# Reading a nanobody interface with ThiS, substitution by substitution

The target is the thiamine biosynthesis protein ThiS from Eubacteriales, and the binder is a 126-residue nanobody.

Target sequence: MEIILNGEKETVAGDTTVSGLLAGLELNPDIVTVSLNGRMLAREAFAASSLQPGDRVDIILFMGGGL

Starting nanobody: EVQLQASGGGLVQAGGSLRLSCAASGRTLSKMSTAWFRQAPGKEREFVTAINRKSGSTSYTDSVKGRFTISRDNAKNTVYLEMNSLKPEDTAVYYCATTIFSRLDRLANPDNYYYWGQGTQVTVSS

The site has a hydrophobic patch, formed by the target's Leu5, Leu25, Leu27, Ile31, Val32, Ile59, Ile60 and Leu61. Polar residues border it: Asn6, Glu8, Lys9 and Glu10 along one stretch, Glu26 and Asn28 along another. The nanobody approaches with all three of its binding loops, CDR1, CDR2 and CDR3. Numbering is sequential along each chain and follows no antibody scheme.

Every structure and change in binding here is computed, not measured. Each trial modifies the best design so far, called the template, and is compared with it. Substitutions always belong to the binder.

## Trial 1

Owing to K54R, I100F and Y114K, the complex is predicted to weaken, so the starting design remains the template.

In the template, Lys54 of CDR2 forms salt bridges with the target's Glu8 and Glu10. In CDR3, Ile100 and Tyr114 cover the hydrophobic patch, the tyrosine lying against the target's Leu27, Val32, Ile59 and Leu61. The variant cannot be placed reliably, so its contacts are unknown. A charged lysine among those nonpolar groups is a plausible cause.

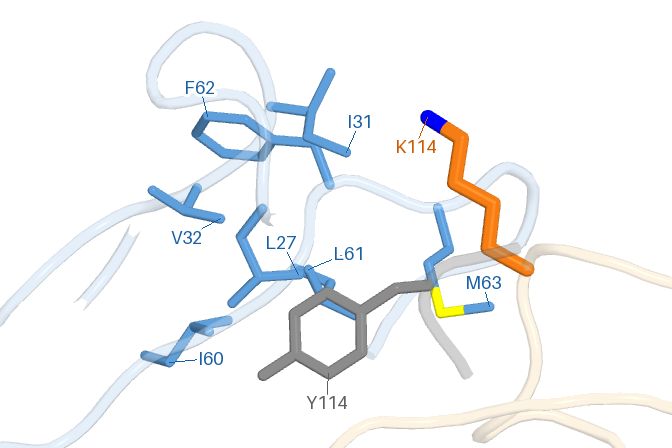
Y114K is shown near the target's Leu27, Val32 and Leu61, with the old side chain gray, the new one orange and target residues blue. Here and below, any dashes link polar atoms that lie close in one sampled model; the description keeps to bonds found in a majority of the models.

## Trial 2

As far as binding the target goes, T28N with F101S is predicted to be detrimental, and neither is kept.

Thr28 in CDR1 hydrogen-bonds to the target's Glu26 through both backbone and side chain, while Phe101 in CDR3 rests against the target's Asn6. Asparagine may not reproduce the threonine's geometry, and serine offers much less surface than a ring. With the variant's position uncertain, both explanations are tentative.

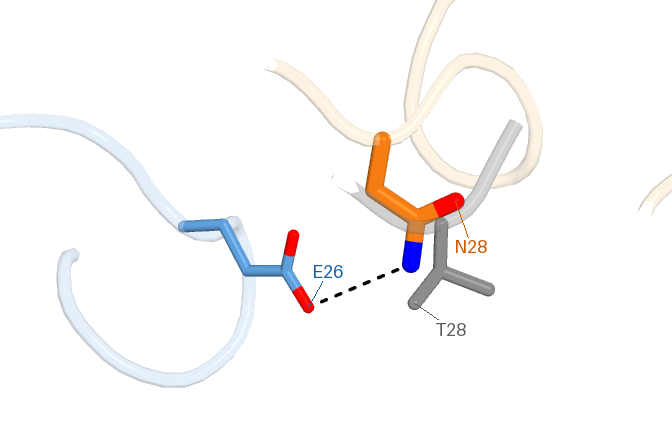
T28N is shown beside the target's Glu26.

## Trial 3

According to the structural model, F101D with R103H leaves binding about the same, and the template stands.

These CDR3 substitutions replace the ring against the target's Asn6 and an arginine that lies along the target's Glu8, hydrogen-bonding to it through the binder's backbone. No dependable arrangement emerges, so contacts cannot explain why such different chemistry is tolerated.

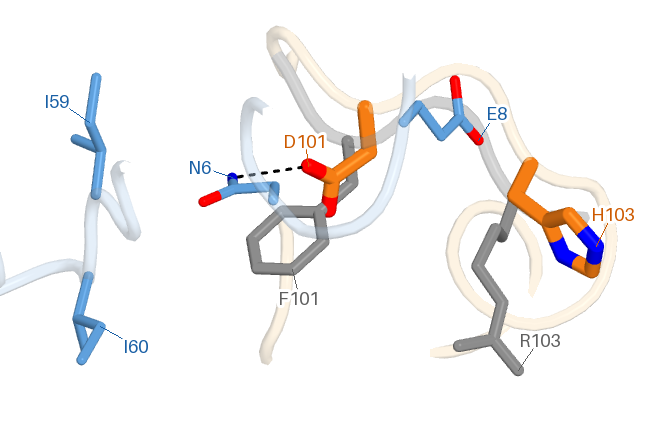
R103H and F101D are shown with the target's Asn6, Glu8, Ile59 and Ile60.

## Trial 4

I100M, F101H and R103K together likely make a looser binder than the template, and are dropped.

Ile100 nestles among the target's Leu5, Leu25, Leu27 and Ile59. Methionine is also nonpolar but more flexible, while histidine brings a more polar ring to 101 and lysine retains the charge at 103. The modelled complex is too uncertain to assign the loss to any one of them.

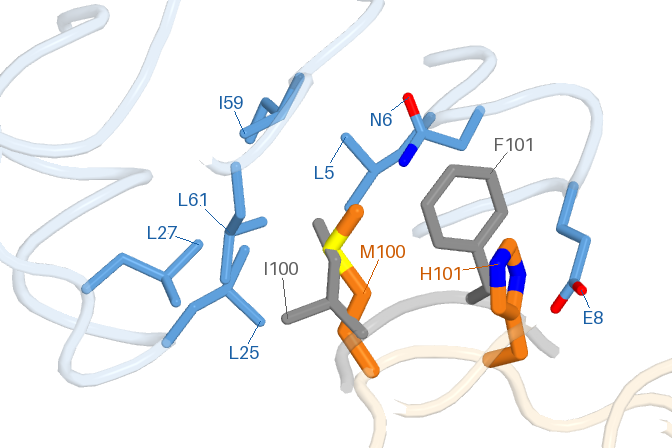
I100M and F101H are shown near the target's Leu5, Asn6, Leu25, Leu27 and Ile59.

## Trial 5

With R27Q, I100F and Y114F, the predicted complex strengthens, and this variant becomes the template.

Phe100 keeps the isoleucine's hydrophobic partners and also reaches the target's Asn6. Phe114 preserves the tyrosine's nonpolar contacts but loses its hydrogen bond to the backbone of the target's Ile59. In CDR1, Gln27 only grazes the target's Glu26, giving up the arginine's hydrogen bonds to the target backbone.

Elsewhere, the binder's Arg106 gains a salt bridge to the target's Glu8, which Lys54 releases, and a hydrogen bond to the backbone of the target's Asn6. Fuller coverage of the patch may outweigh the lost bonds. I100F also appears in trial 1, which suggests that its companions cause the loss there.

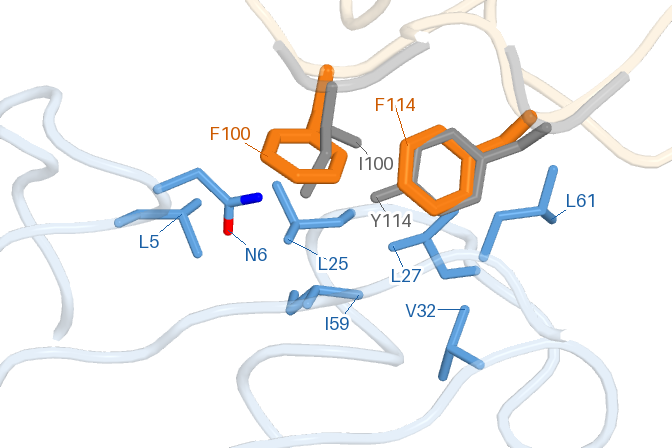
Y114F and I100F are shown among the target's Leu5, Leu25, Leu27, Val32, Ile59 and Leu61.

## Trial 6

For binding the target, Y113R with Y115G is predicted to be strongly detrimental, so the template is unchanged.

In CDR3, Tyr113 merely brushes the target's Leu61. Tyr115 does more, covering the target's Leu27 and Ile31 and hydrogen-bonding to the backbone of its Asn28. Glycine can supply no such side-chain contacts, making it the likelier culprit, though the variant has no trustworthy placement.

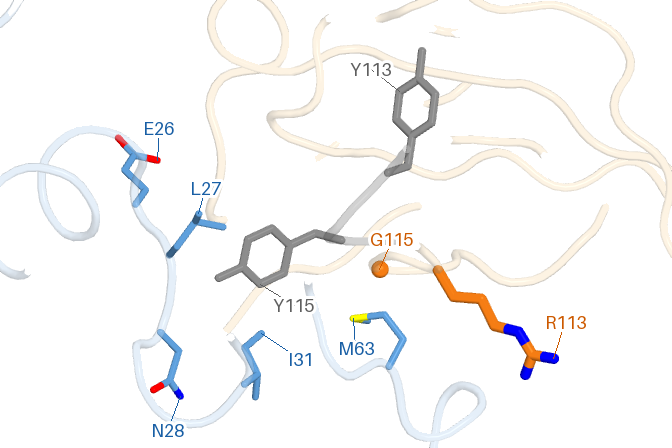
Y115G and Y113R are shown near the target's Leu27, Asn28, Ile31 and Met63.

## Trial 7

In the structural model, N52S with S102K increases binding, and both pass into the new template.

Position 52 in CDR2 makes no lasting target contact before or after. In CDR3, Ser102's hydrogen bonds to the target's Glu8 give way to a Lys102 salt bridge with the target's Glu10 and a hydrogen bond to the backbone of its Lys9. The binder's Lys54 loses those same interactions, and Arg106 no longer lies as closely against Glu8. Position 102 may be better placed to deliver the charge, although an indirect effect of Ser52 remains possible.

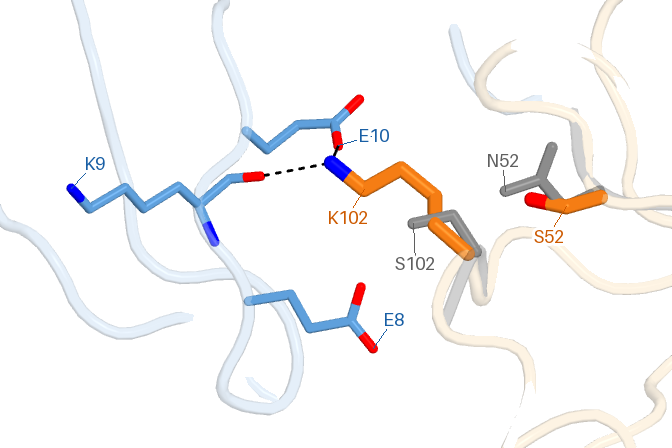
S102K and N52S are shown with the target's Glu8, Lys9 and Glu10.

## Trial 8

R53N with F100E likely makes a far looser binder than the template, and is discarded.

Arg53 in CDR2 forms a salt bridge with the target's Glu10, which neutral asparagine cannot do. Glutamate at 100 would put a charge among the target's leucines, where shedding its surrounding water is costly. Both probably hurt, but the variant's binding geometry is unresolved.

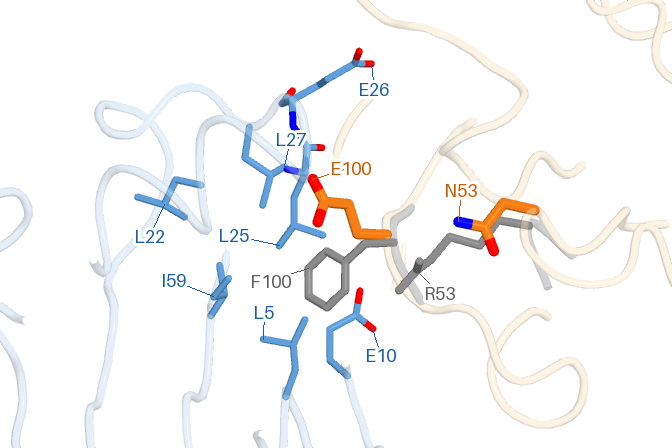
F100E and R53N, with the variant laid onto the earlier design's pose, are shown near the target's Leu5, Glu10, Leu25 and Leu27.

## Trial 9

Owing to R53V and F100M, the complex is expected to weaken greatly, and the template stays.

Valine again removes the charge facing the target's Glu10. Methionine keeps position 100 nonpolar but lacks the broad, rigid face of phenylalanine. The model offers no reliable new contacts, and the two effects cannot be separated.

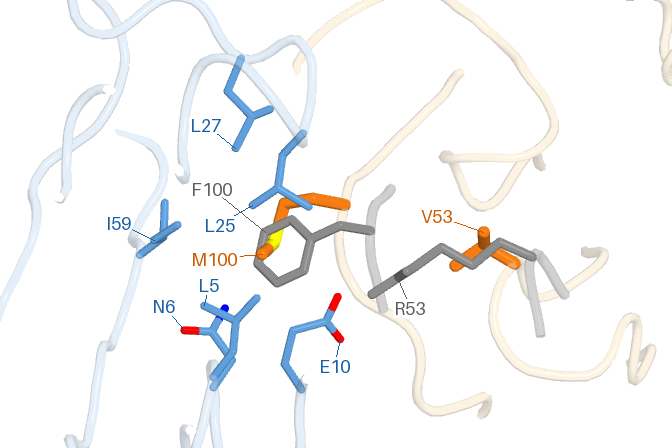
F100M and R53V are shown with the target's Leu5, Glu10, Leu25, Leu27 and Ile59.

## Trial 10

Where binding is concerned, K31D with R103Y is predicted to be very harmful, and neither is retained.

Lys31 in CDR1 only skims the target's Glu26 in this template, and Arg103 lies against the target's Glu8. Aspartate could repel Glu26, while tyrosine may fit poorly beside Glu8. These are chemical inferences, since the variant's placement is doubtful.

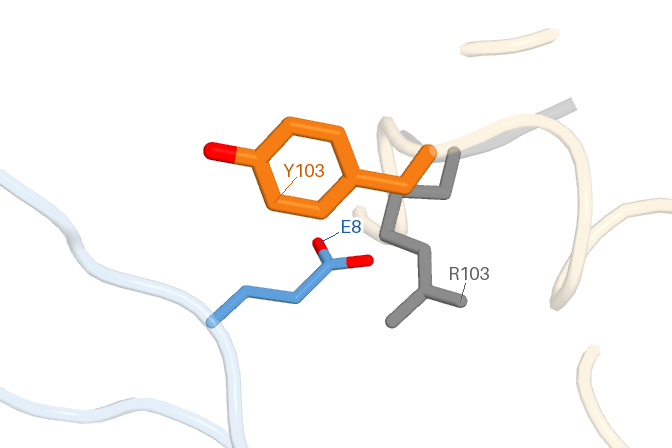
R103Y is shown beside the target's Glu8.

## Trial 11

According to the structural model, F101I with R103T greatly increases binding, making this variant the template.

Ile101 keeps the contact with the target's Asn6 and adds one with its Glu8. Where arginine simply lay against that glutamate, Thr103 hydrogen-bonds to it through backbone and side chain. The binder's Lys102 also settles against Glu8 and gains a backbone hydrogen bond to it, while Phe114 reaches the target's Ile60.

The smaller, beta-branched pair apparently lets CDR3 seat more closely. A well-placed hydroxyl may serve this glutamate better than a long, positive side chain, though neither substitution is tested alone.

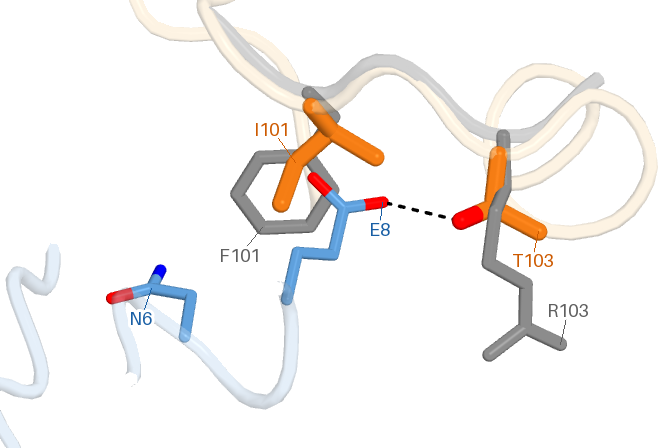
F101I and R103T are shown with the target's Asn6 and Glu8.

## Trial 12

Q27N with F100K likely leaves the binder much looser than the template, and is not carried forward.

Gln27 has only a marginal contact with the target's Glu26 to lose. Lysine at 100, however, would bring a charge into the hydrophobic patch. That is the more probable cause, though no credible structure of the complex confirms it.

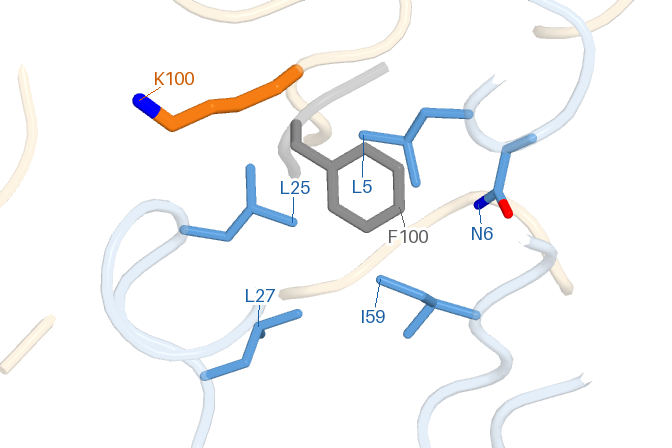
F100K is shown among the target's Leu5, Asn6, Leu25, Leu27 and Ile59.

## Trial 13

With T28E and F100I, the computed complex weakens sharply, so the template holds.

Glu28 keeps the backbone hydrogen bond to the target's Glu26 but loses the side-chain one, and sets two negative charges side by side. Ile100 still meets the target's Leu5, Leu25 and Leu27, but no longer its Asn6 or Ile59. The binder's Phe114 also loses touch with the target's Ile60. Repulsion and poorer filling of the patch probably both contribute.

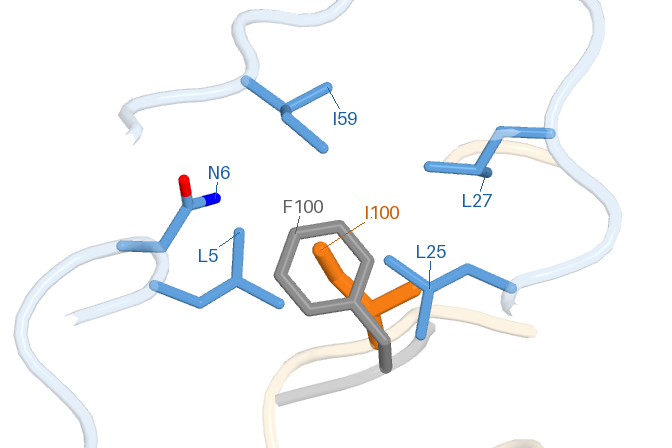
F100I is shown among the target's Leu5, Asn6, Leu25, Leu27 and Ile59.

## Trial 14

As far as predicted binding goes, T28K with K31R is strongly detrimental, and both are dropped.

Lys28 retains only the backbone hydrogen bond to the target's Glu26. Arg31 gains a salt bridge with that glutamate and a hydrogen bond to the backbone of the target's Gly24. These attractive contacts do not explain the large loss. Thr28's hydroxyl may matter more than an added salt bridge, since every variant lacking it fares worse.

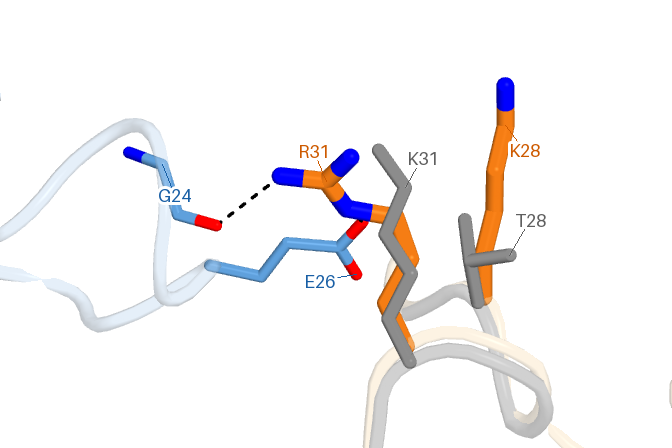
T28K and K31R are shown with the target's Gly24 and Glu26.

## Trial 15

The structural model has F100E with R106I decreasing binding steeply, and the template is kept.

Glutamate again replaces the ring in the hydrophobic patch. Isoleucine at 106 can form neither the arginine's salt bridge with the target's Glu8 nor its hydrogen bond to the backbone of the target's Asn6. Either change could account for the loss, and the variant cannot be positioned with confidence.

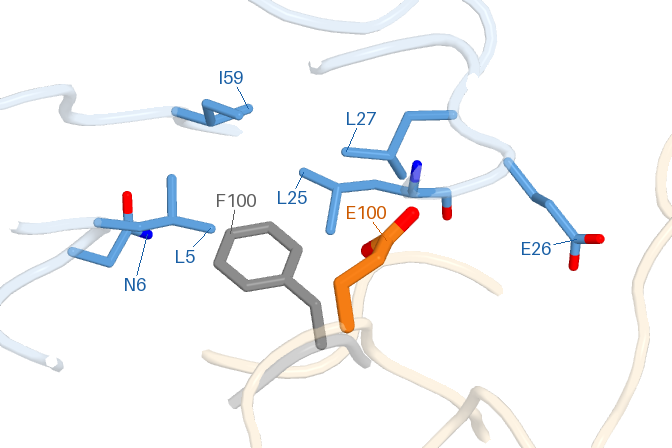
F100E, with the variant laid onto the earlier design's pose, is shown near the target's Leu5, Leu25, Leu27 and Ile59.

## Trial 16

K31E with K102R likely gives a far looser binder than the template, and is set aside.

Arg102 reproduces the lysine's contacts with the target's Glu8, Lys9 and Glu10. Glu31 loses only a faint touch on the target's Glu26. The contacts therefore leave the result unexplained. Longer-range repulsion from the acidic site or a poorer arginine fit could contribute.

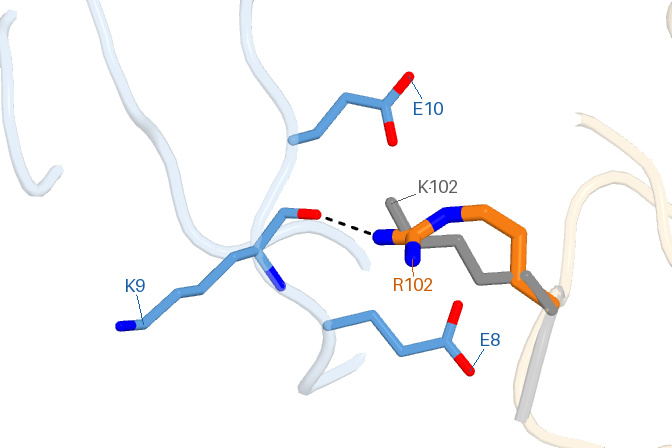
K102R is shown with the target's Glu8, Lys9 and Glu10.

## Trial 17

Owing to R53G, F100H and I101H, the complex is predicted to weaken greatly, and the template remains.

Glycine removes the side chain that pairs with the target's Glu10. The histidines replace nonpolar groups against the hydrophobic patch and the target's Asn6 and Glu8. The new arrangement is uncertain, but a polar ring at 100 probably suits the target's leucines poorly.

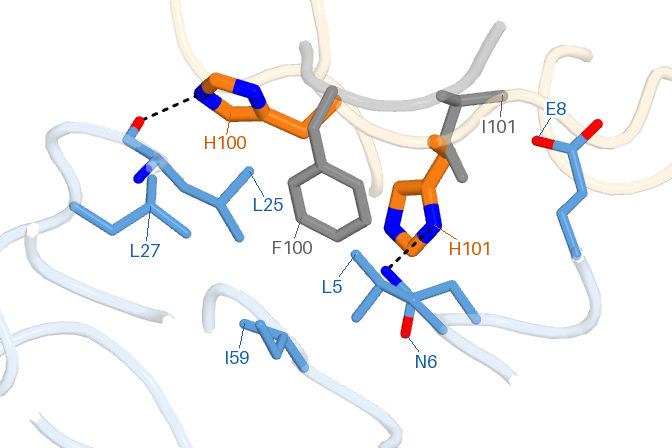
F100H and I101H are shown near the target's Leu5, Asn6, Glu8, Leu25, Leu27 and Ile59.

## The final design

The best design comes from trial 11 and carries R27Q, N52S, I100F, F101I, S102K, R103T and Y114F. It is predicted to bind far better than the start, and its interface is modelled with confidence.

Final nanobody: EVQLQASGGGLVQAGGSLRLSCAASGQTLSKMSTAWFRQAPGKEREFVTAISRKSGSTSYTDSVKGRFTISRDNAKNTVYLEMNSLKPEDTAVYYCATTFIKTLDRLANPDNYFYWGQGTQVTVSS

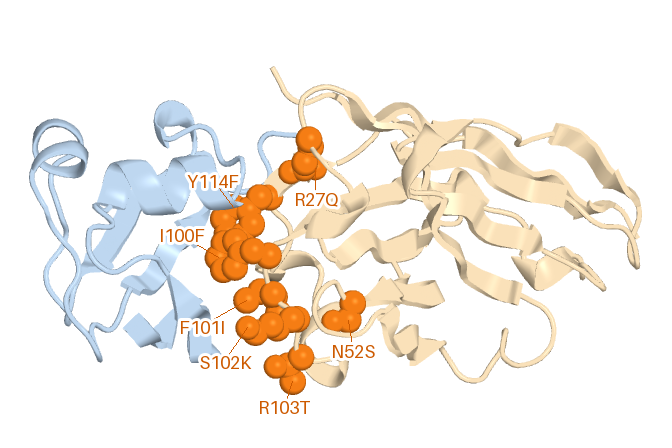
The whole final complex is shown with the target pale blue, the binder pale orange and side chains that differ from the start as orange spheres.

## What this target wants from a binder

The predictions favor aromatic coverage of the hydrophobic patch by CDR3. The binder's Phe100 sits among the target's Leu5, Leu25, Leu27 and Ile59, Phe114 spans its Leu27, Val32 and Ile59 to Leu61, and Tyr115 covers its Leu27 and Ile31. Just beyond the loop, framework Trp116 meets the target's Leu67.

Along the polar border, they favor precise placement. Compact Ile101 and Thr103 fit against the target's Glu8, and Arg106 forms a salt bridge with it. Arg53 and Lys102 supply positive charge to the target's Glu10, while Thr28 offers a hydroxyl to its Glu26.

They disfavor charge at binder positions 100 and 114, other replacements for Phe100, removal of the ring at 115, and acidic residues at 28 or 31. Added positive charge is no guarantee either, even when it forms a salt bridge. Because every trial combines substitutions, these preferences are inferred from the overall pattern and remain to be tested one at a time.